The target is phosphoserine phosphatase 1: MKYLILVRHAKSDWGNPSLRDFDRPLNERGKKDAPEMAGRLKSKKIKIDGIYTSAAKRAAKTAKAFAETMDIKNKHFHFKEDLYLASPEIFQEVITDADNDYETIALFSHNEGITYFANRLTNVRIDNIPTCGVFAVKINCDRWKDFEKAEKEFWFFDYPKNVTTAS

The starting nanobody, numbered sequentially along its chain: EVQLVESGGGLVQPGGSLRLSCAASGFTFSRSAMYWVRQAPGKGLEWVSEIYGRTGQTKYPDSVKGRFTISRDNAKNTLYLQMNSLRPEDTAVYYCAKNKISVYGVTLDYRGQGTLVTVSS

A model of the two together, with the target as the first chain:
């Protein structure tokens, strides 16, 4: 059984018009939401074996907050240039190439592709993954290269303003 | 070795148009985000456009939005900047660039030698 966690980057700052999109940082809310959402995963006793993140600043900083909160070592933290504003097809490529020693992986990326991809995985349909939203599925396979054909089961969906899981 | 070579600069009157080219080699061009930056005399670097890697989405600052268009030809490994309605304040050396991404994140960009654009009556 393999486990896939999709995370949209936390809320970003639009206050500096001289920055290109790739370099936009997290705003203050995003800086608070990222460790909070990571803490919710930790409280569910979820272990992330490998992180694959867009190298854009807002996604990288979100992923770093998860790595720090969940005690994930740098050698299990990977920048993937392709995850910057990725399409669903790119998500599938990154997942099929993932390290098979990783049972649970988390991908950090951007809308709209992350929402479109999430909606392709199971019969669960969501309108939108909000910033720092976490969409997770179970994959009935032994190897990530078999991801596409494997049966997939919805696991959970959580986000910062979800009051039923905020504790 | 990453190489970026800009061309197409020159002298143009205000309101005129110019098309810059950037020949790229030494990396997988079609998968890389590319951008243009400029440096006016006595000023720092200012980004003027970005085109995303495989999706081809584009971004512009307000100073050039609606006047400049970034594009790419992946078959020719060439990046373009179409500049219309040029103004004297667009006078600068223009560079094409890409991010340098390592296991530690983005460290420095790669940048060509630049091409001079002078907008003057």
């Amino acid at each position: 059984m393999k486990y896939l966690i999709l995370v949209r980057h936390a809320k970003s700052d639009w206050g500096n018009p001289s920055l290109r999109d790739f370099d936009r940082p997290l705003n203050e809310r995003g800086k608070k939401d990222a460790p909070e959402m990571a803490g919710r995963l930790k409280s569910k006793k979820i272990k992330i074996d490998g992180i694959y993140t867009s190298a854009a600043k807002r996604a990288a900083k979100t992923a770093k907050a998860f790595a720090e909160t969940m005690d994930i070592k740098n050698k299990h933290f990977h920048f993937k240039e392709d995850l910057y504003l990725a399409s669903p097809e790119i998500f599938q490529e990154v997942i099929t190439d993932a390290d098979n020693d990783y049972e649970t992986i988390a991908l950090f990326s951007h809308n709209e592709g992350i929402t479109y991809f999430a909606n392709r995985l199971t019969n669960v349909r969501i309108d939108n993954i909000p910033t720092c939203g976490v969409f997770a599925v179970k994959i009935n396979c032994d190897r990530w290269k078999d991801f596409e054909k494997a049966e997939k089961e919805f696991w959970f969906f959580d986000y910062p303003k979800n009051v039923t899981t905020a504790s | 070795e990453v190489q970026l070579v800009e061309s197409g600069g020159g002298l143009v009157q205000p309101g005129g148009s110019l098309r810059l080219s950037c020949a790229a080699s030494g990396f997988t061009f079609s998968r890389s985000a590319m951008y243009w930056v400029r440096q006016a005399p006595g000023k720092g670097l200012e980004w003027v456009s970005e085109i995303y890697g495989r999706t081809g989405q584009t971004k512009y600052p307000d100073s050039v939005k609606g006047r400049f268009t970034i594009s790419r030809d992946n078959a020719k490994n060439t990046l373009y900047l179409q500049m219309n309605s040029l103004r004297p304040e667009d006078t600068a050396v223009y560079y094409c660039a890409k991010n340098k991404i390592s296991v530690y994140g983005v460290t420095l960009d790669y940048r060509g030698q630049g091409t001079l654009v002078t907008v003057s009556s």

All structures and binding effects here come from computation rather than measurement.

What does R31N+Q57D do to the starting nanobody?

Prediction: The pair is disfavored by the calculation. It removes a positive charge from CDR1 and adds a negative one to CDR2. Neither the start nor this candidate has a reliable modelled pose, so contacts cannot explain the difference. The start remains the best design so far.

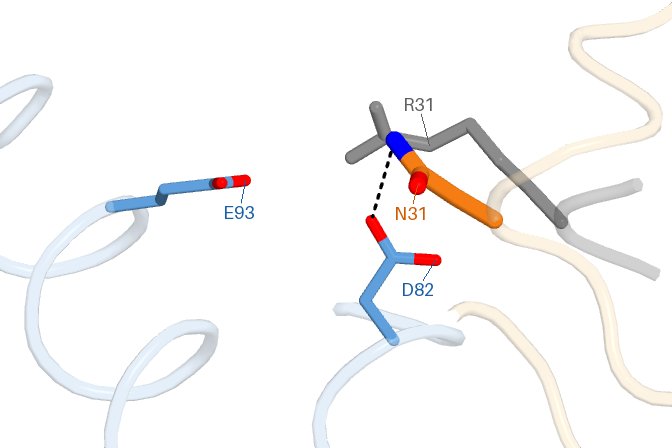
R31N near target D82 and E93, with the old side chain in gray, the new one in orange and target residues in blue. Each close-up shows one of several predicted models, with close polar atoms joined by dashes; a bond that most other predictions lack is treated as absent in the text.

How does Y35M+Q57I+V103R compare with the start?

Prediction: It is computed to be favorable and becomes the best design so far. The nanobody now takes up a defined position, with its M35 against target R20 and its I57 against target L85, while its R103 only grazes target F79. Isoleucine is a natural hydrophobic partner for leucine, but the three mutations share the credit.

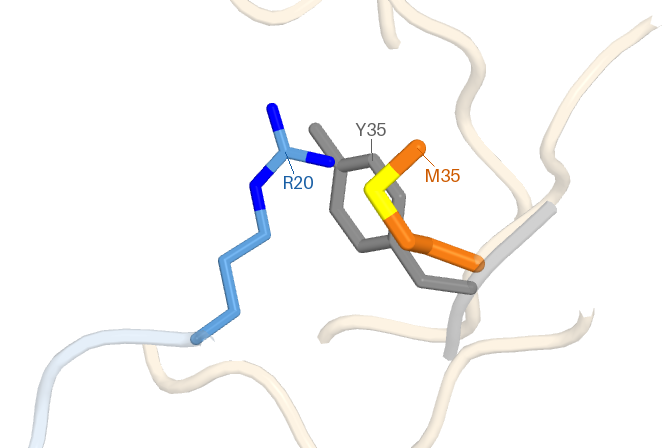
Y35M beside target R20.

What happens when A33Y+S102F is added?

Prediction: This candidate is strongly disfavored by the calculation and is dropped. Binder A33 and S102 are small residues that just brush target E81 and F79, respectively. With aromatic rings at both positions, the pose becomes uncertain, perhaps because at least one ring lacks room.

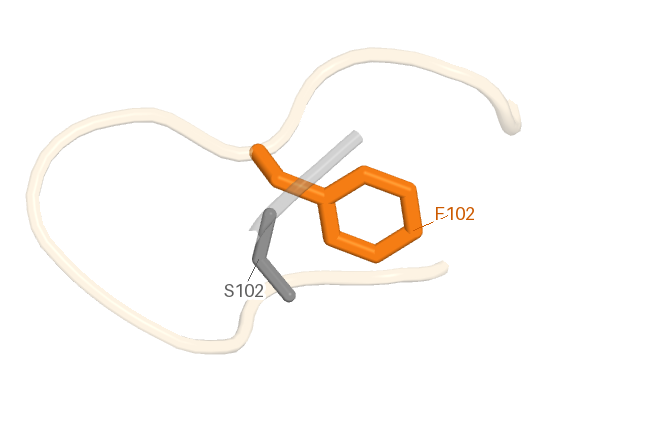
S102F overlaid on the earlier pose, with no target residue near enough to draw.

And what about M35Y+Y52Q?

Prediction: The pair is computed to be roughly neutral and is not kept. Binder Y35 still rests on target R20 and adds a hydrogen bond to it. Binder Q52 gives up the tyrosine's contact with target F22, but stays against target Y84 and hydrogen bonds to its backbone.

Elsewhere, binder R31 gains packing against target D82, and binder E50 gains a hydrogen bond to target Y84. However, E50 loses its salt bridge to target R20, and binder N99 its hydrogen bond to target E81. The gains and losses plausibly cancel.

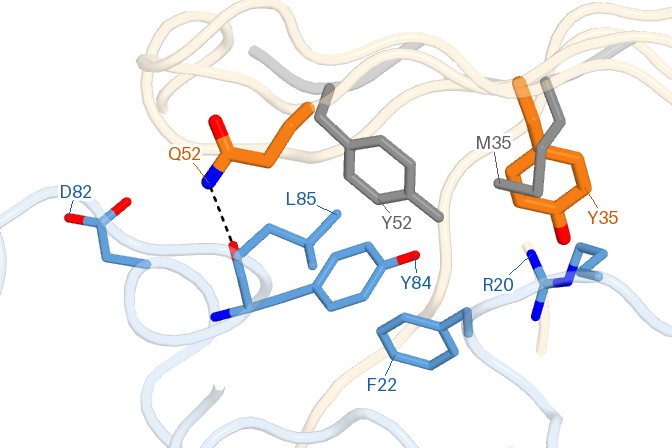
M35Y+Y52Q among target R20, F22, D82, Y84 and L85.

How does the nanobody respond to E50Q+N99V?

Prediction: The result is computed to be highly unfavorable. In the best design so far, binder E50 forms a salt bridge with target R20, while binder N99 hydrogen bonds to target R20 and E81 and lies against F22. Glutamine lacks the charge and valine lacks the polar side chain, which may be why no dependable pose remains.

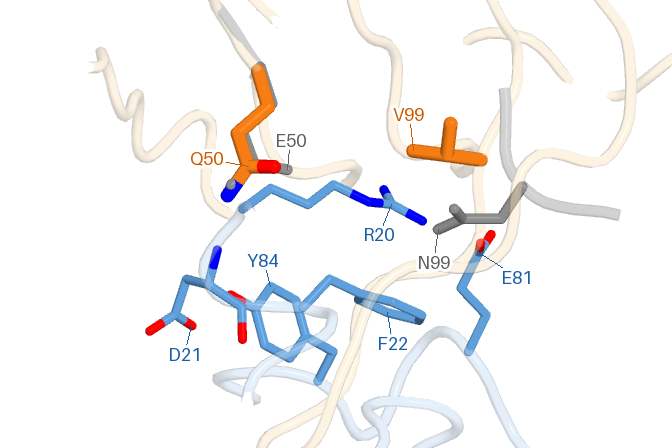
E50Q+N99V overlaid on the earlier pose, with target R20, D21, F22, E81 and Y84.

What comes of R31S+A33K+M35E, all in CDR1?

Prediction: The trio is heavily disfavored by the calculation. It removes the arginine that pairs with target D82 and the methionine that rests on target R20, and puts a long lysine in place of a small alanine. The new charges look complementary to target E81 and R20, yet the nanobody has no clear placement, suggesting that fit matters as well as charge.

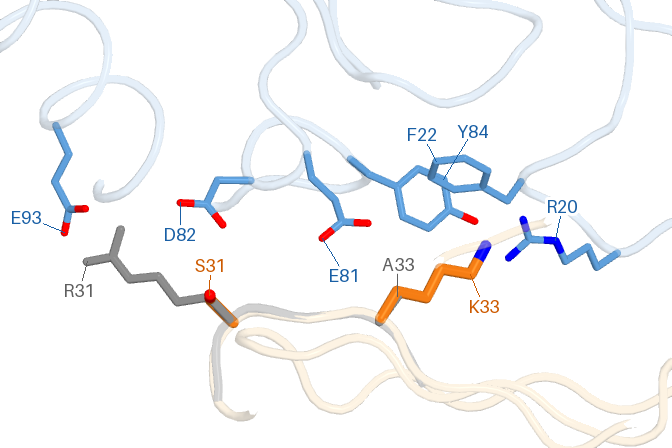
R31S+A33K on the earlier pose, with target R20, F22, E81, D82, Y84 and E93.

Where does A33P+Y52E+N99T rank?

Prediction: It is computed to be very unfavorable, and its pose is unresolved. Binder position 52 loses the ring that lay against target F22 and Y84, and brings a negative charge toward an acidic surface. Threonine may not reach the partners of binder N99, and proline constrains the CDR1 backbone. Any of these could contribute.

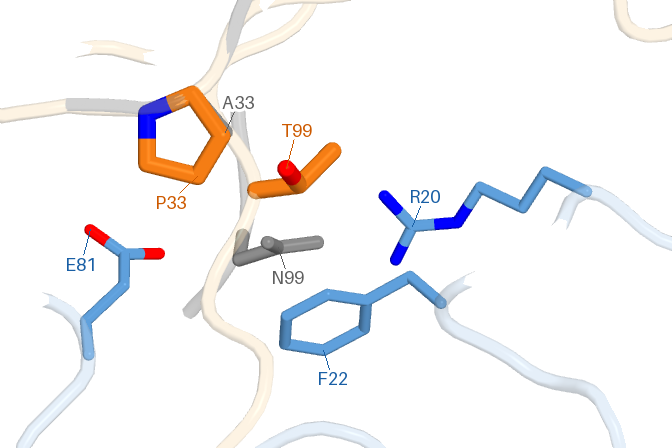
A33P+N99T on the earlier pose, with target R20, F22 and E81.

What is the effect of A33H+S102R?

Prediction: These mutations are strongly disfavored by the calculation. The light contacts with target E81 and F79 give way to an uncertain pose. Enlarging these two binder residues has now been costly with different chemistries, which hints at crowding without showing which position is responsible.

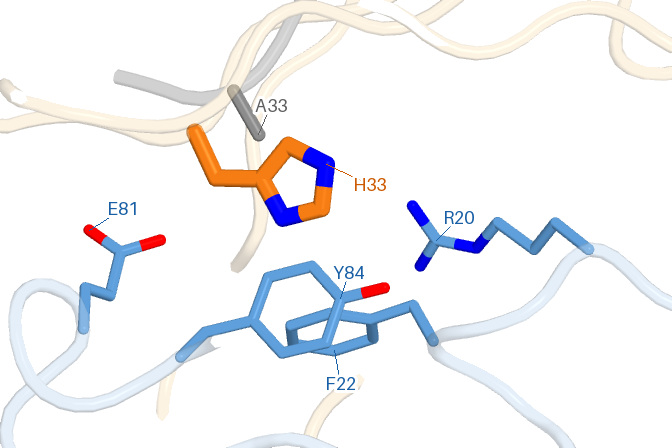
A33H with target R20, F22, E81 and Y84.

How does N99L+I101L in CDR3 fare?

Prediction: It is computed to be unfavorable, and the nanobody cannot be placed reliably. Leucine cannot reproduce the side-chain hydrogen bonds of binder N99. Binder I101 fits against target A55, F79 and E81, and leucine keeps its hydrophobicity but branches differently. Either lost polarity or altered shape could account for the decline.

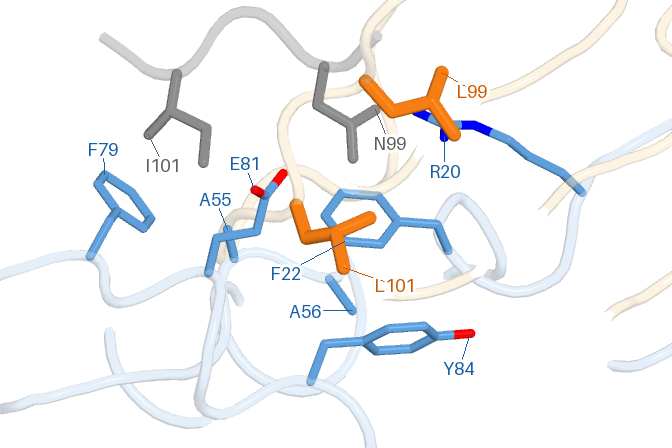
N99L+I101L on the earlier pose, with target residues including R20, F22, A55, F79 and E81.

What if two side chains shrink, as in M35A+I101S?

Prediction: The candidate is disfavored by the calculation by a wide margin. Alanine offers target R20 much less surface than methionine does, and serine removes the hydrophobic bulk that met target A55 and F79. Lost packing is a likely reason that no settled pose emerges.

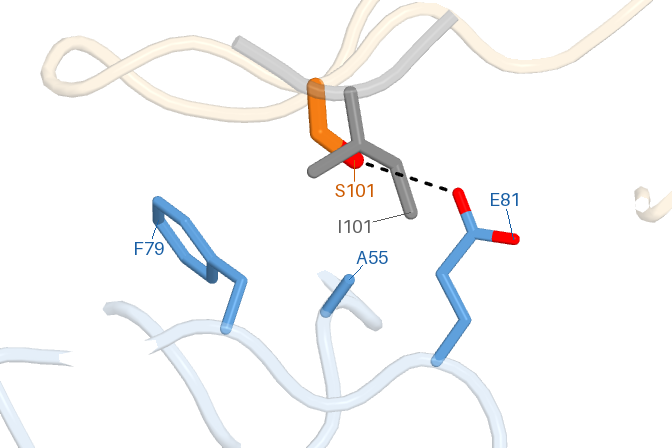
I101S with target A55, F79 and E81.

What does the calculation make of E50Q+R54H+V106T?

Prediction: The combination is computed to be highly unfavorable, with no trustworthy pose. Before the mutations, binder E50 pairs with target R20, binder R54 forms salt bridges with target D82 and E93 while leaning on I90, and binder V106 meets target F22 and A55. The candidate largely neutralizes both charges and makes the valine site polar, so it probably disturbs several patches at once.

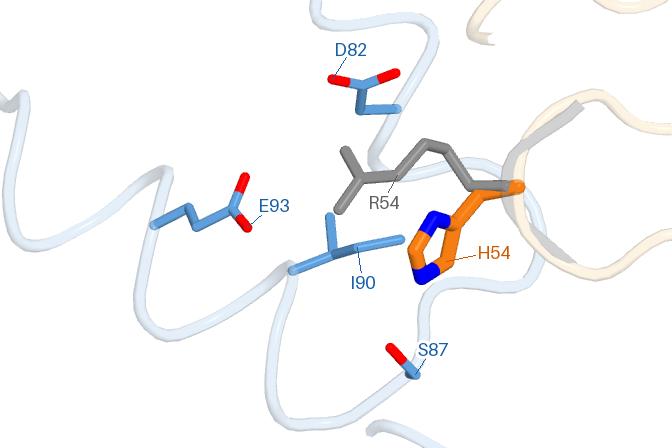
R54H on the earlier pose, with target D82, S87, I90 and E93.

How does Y52Q+L108G turn out?

Prediction: It is favored by the calculation, and both mutations join Y35M+Q57I+V103R in the best design so far. Binder Q52 again trades contact with target F22 for a hydrogen bond to the backbone of target Y84. Binder A33 and E50 also settle against Y84, and E50 hydrogen bonds to it, this time keeping its salt bridge to target R20.

In exchange, binder N99 loses its bond to target E81, and binder V106 leaves target A55. Binder L108 only skimmed target R20, and G108 makes no lasting contact. Glycine might help indirectly by letting CDR3 adjust, but neither mutation is tested alone.

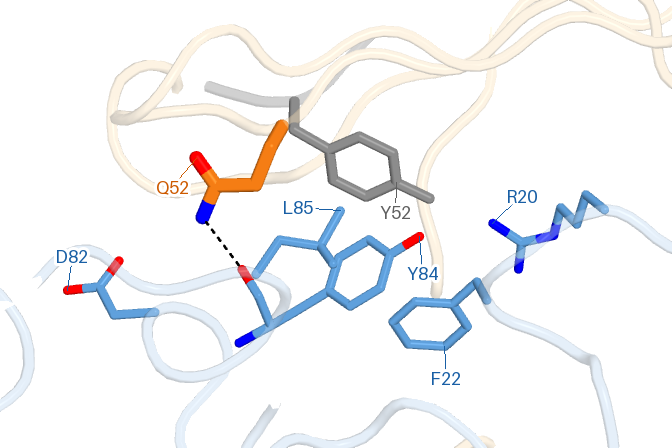
Y52Q with target R20, F22, D82, Y84 and L85.

On this new background, what does S32K+E50V do?

Prediction: It is computed to be very unfavorable and is set aside. Binder S32 hardly reaches target E81, whereas binder E50 engages both target R20 and Y84. Valine can supply neither the salt bridge nor the hydrogen bond, a plausible reason the pose becomes unreliable, though the lysine may also contribute.

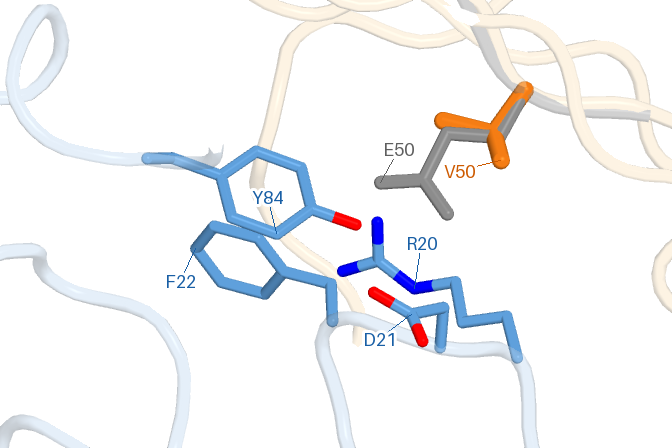
E50V on the earlier pose, with target R20, D21, F22 and Y84.

What follows from M35Y+Y104R?

Prediction: The pair is strongly favored by the calculation and becomes the best design so far. Binder position 35 returns to its starting tyrosine, which lies against target R20 as methionine did. Binder Y104 only brushed target F79, and R104 makes similarly faint contact with target K64 and F79. These contacts do not explain so large a gain.

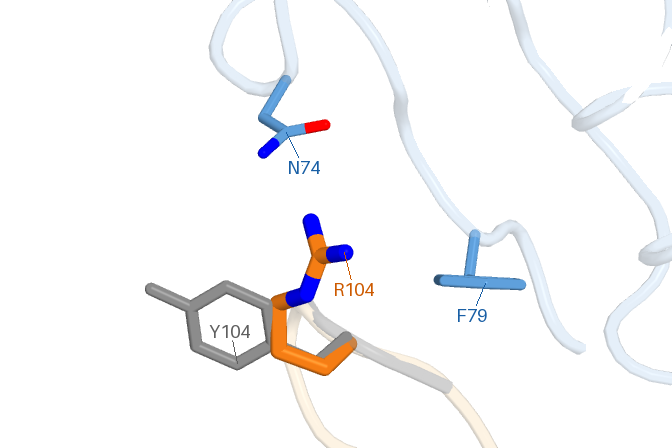
Y104R with target N74 and F79.

How does A33D+G105R affect this design?

Prediction: It is computed to be highly unfavorable and is not kept. Binder A33 made a backbone hydrogen bond to target E81 and sat against target Y84, while binder G105 grazed target F79. Neither replacement holds a steady contact, and the nanobody shifts. Binder W47 loses its hydrogen bond to the backbone of target L19, and binder E50 loses its salt bridge to target R20, although it also escapes the like charge of target D21. Repulsion between the new aspartate and target E81 is one possible cause.

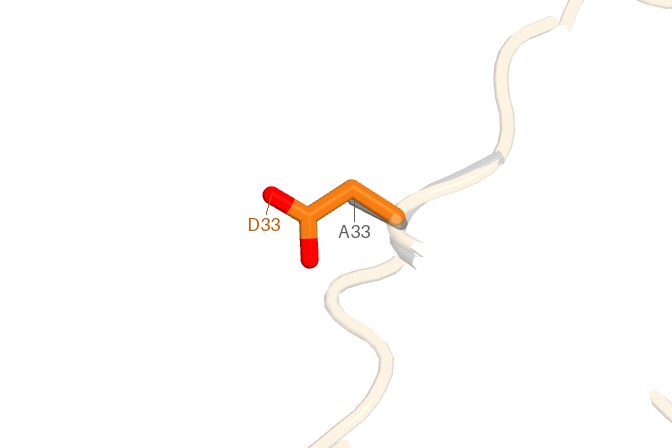
A33D with the old binder overlaid on the new pose and no target residue near enough to draw.

The best design overall carries Y52Q+Q57I+V103R+Y104R+L108G. It has a confidently predicted interface and is strongly favored by the calculation over the start.

Its sequence is: EVQLVESGGGLVQPGGSLRLSCAASGFTFSRSAMYWVRQAPGKGLEWVSEIQGRTGITKYPDSVKGRFTISRDNAKNTLYLQMNSLRPEDTAVYYCAKNKISRRGVTGDYRGQGTLVTVSS

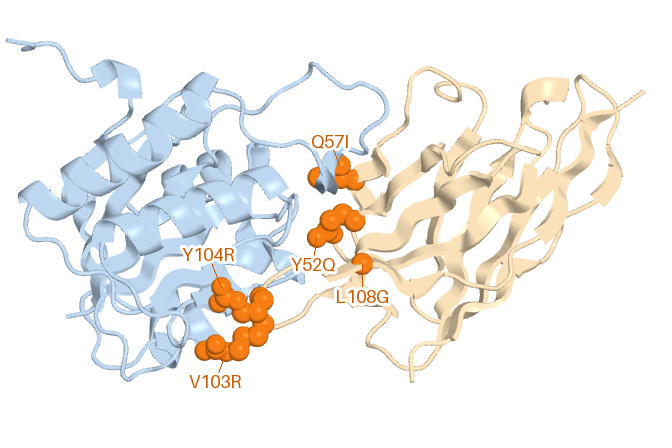
The whole complex, with the target in pale blue, the binder in pale orange and side chains that differ from the start as orange spheres.

So what does this target want from a binder? The predictions favor a nanobody built around the target loop residues R20, F22 and Y84. Binder position 50 suits an acid that pairs with R20 and hydrogen bonds to Y84. Binder position 99 suits a small amide that bonds to R20, and position 35 a sizeable side chain that rests on it. In the binder's framework, W47 adds an aromatic surface against target L19 and R20. In CDR2, Q52 bonds to the target backbone at D82 and Y84.

Around this center, the predictions favor positive charges at binder R31 and R54, facing target D82 and E93. They also favor hydrophobic side chains, with binder I57 on target L85, binder I101 on target A55 and binder V106 on target F22. Binder R103, R104 and G108 belong to favored combinations but have no clear contact role.

The predictions argue against replacing the binder's small A33, neutralizing its E50 or removing the amide of its N99. Every candidate that does so is disfavored, although each also carries other mutations, so the cost of any single one remains an inference.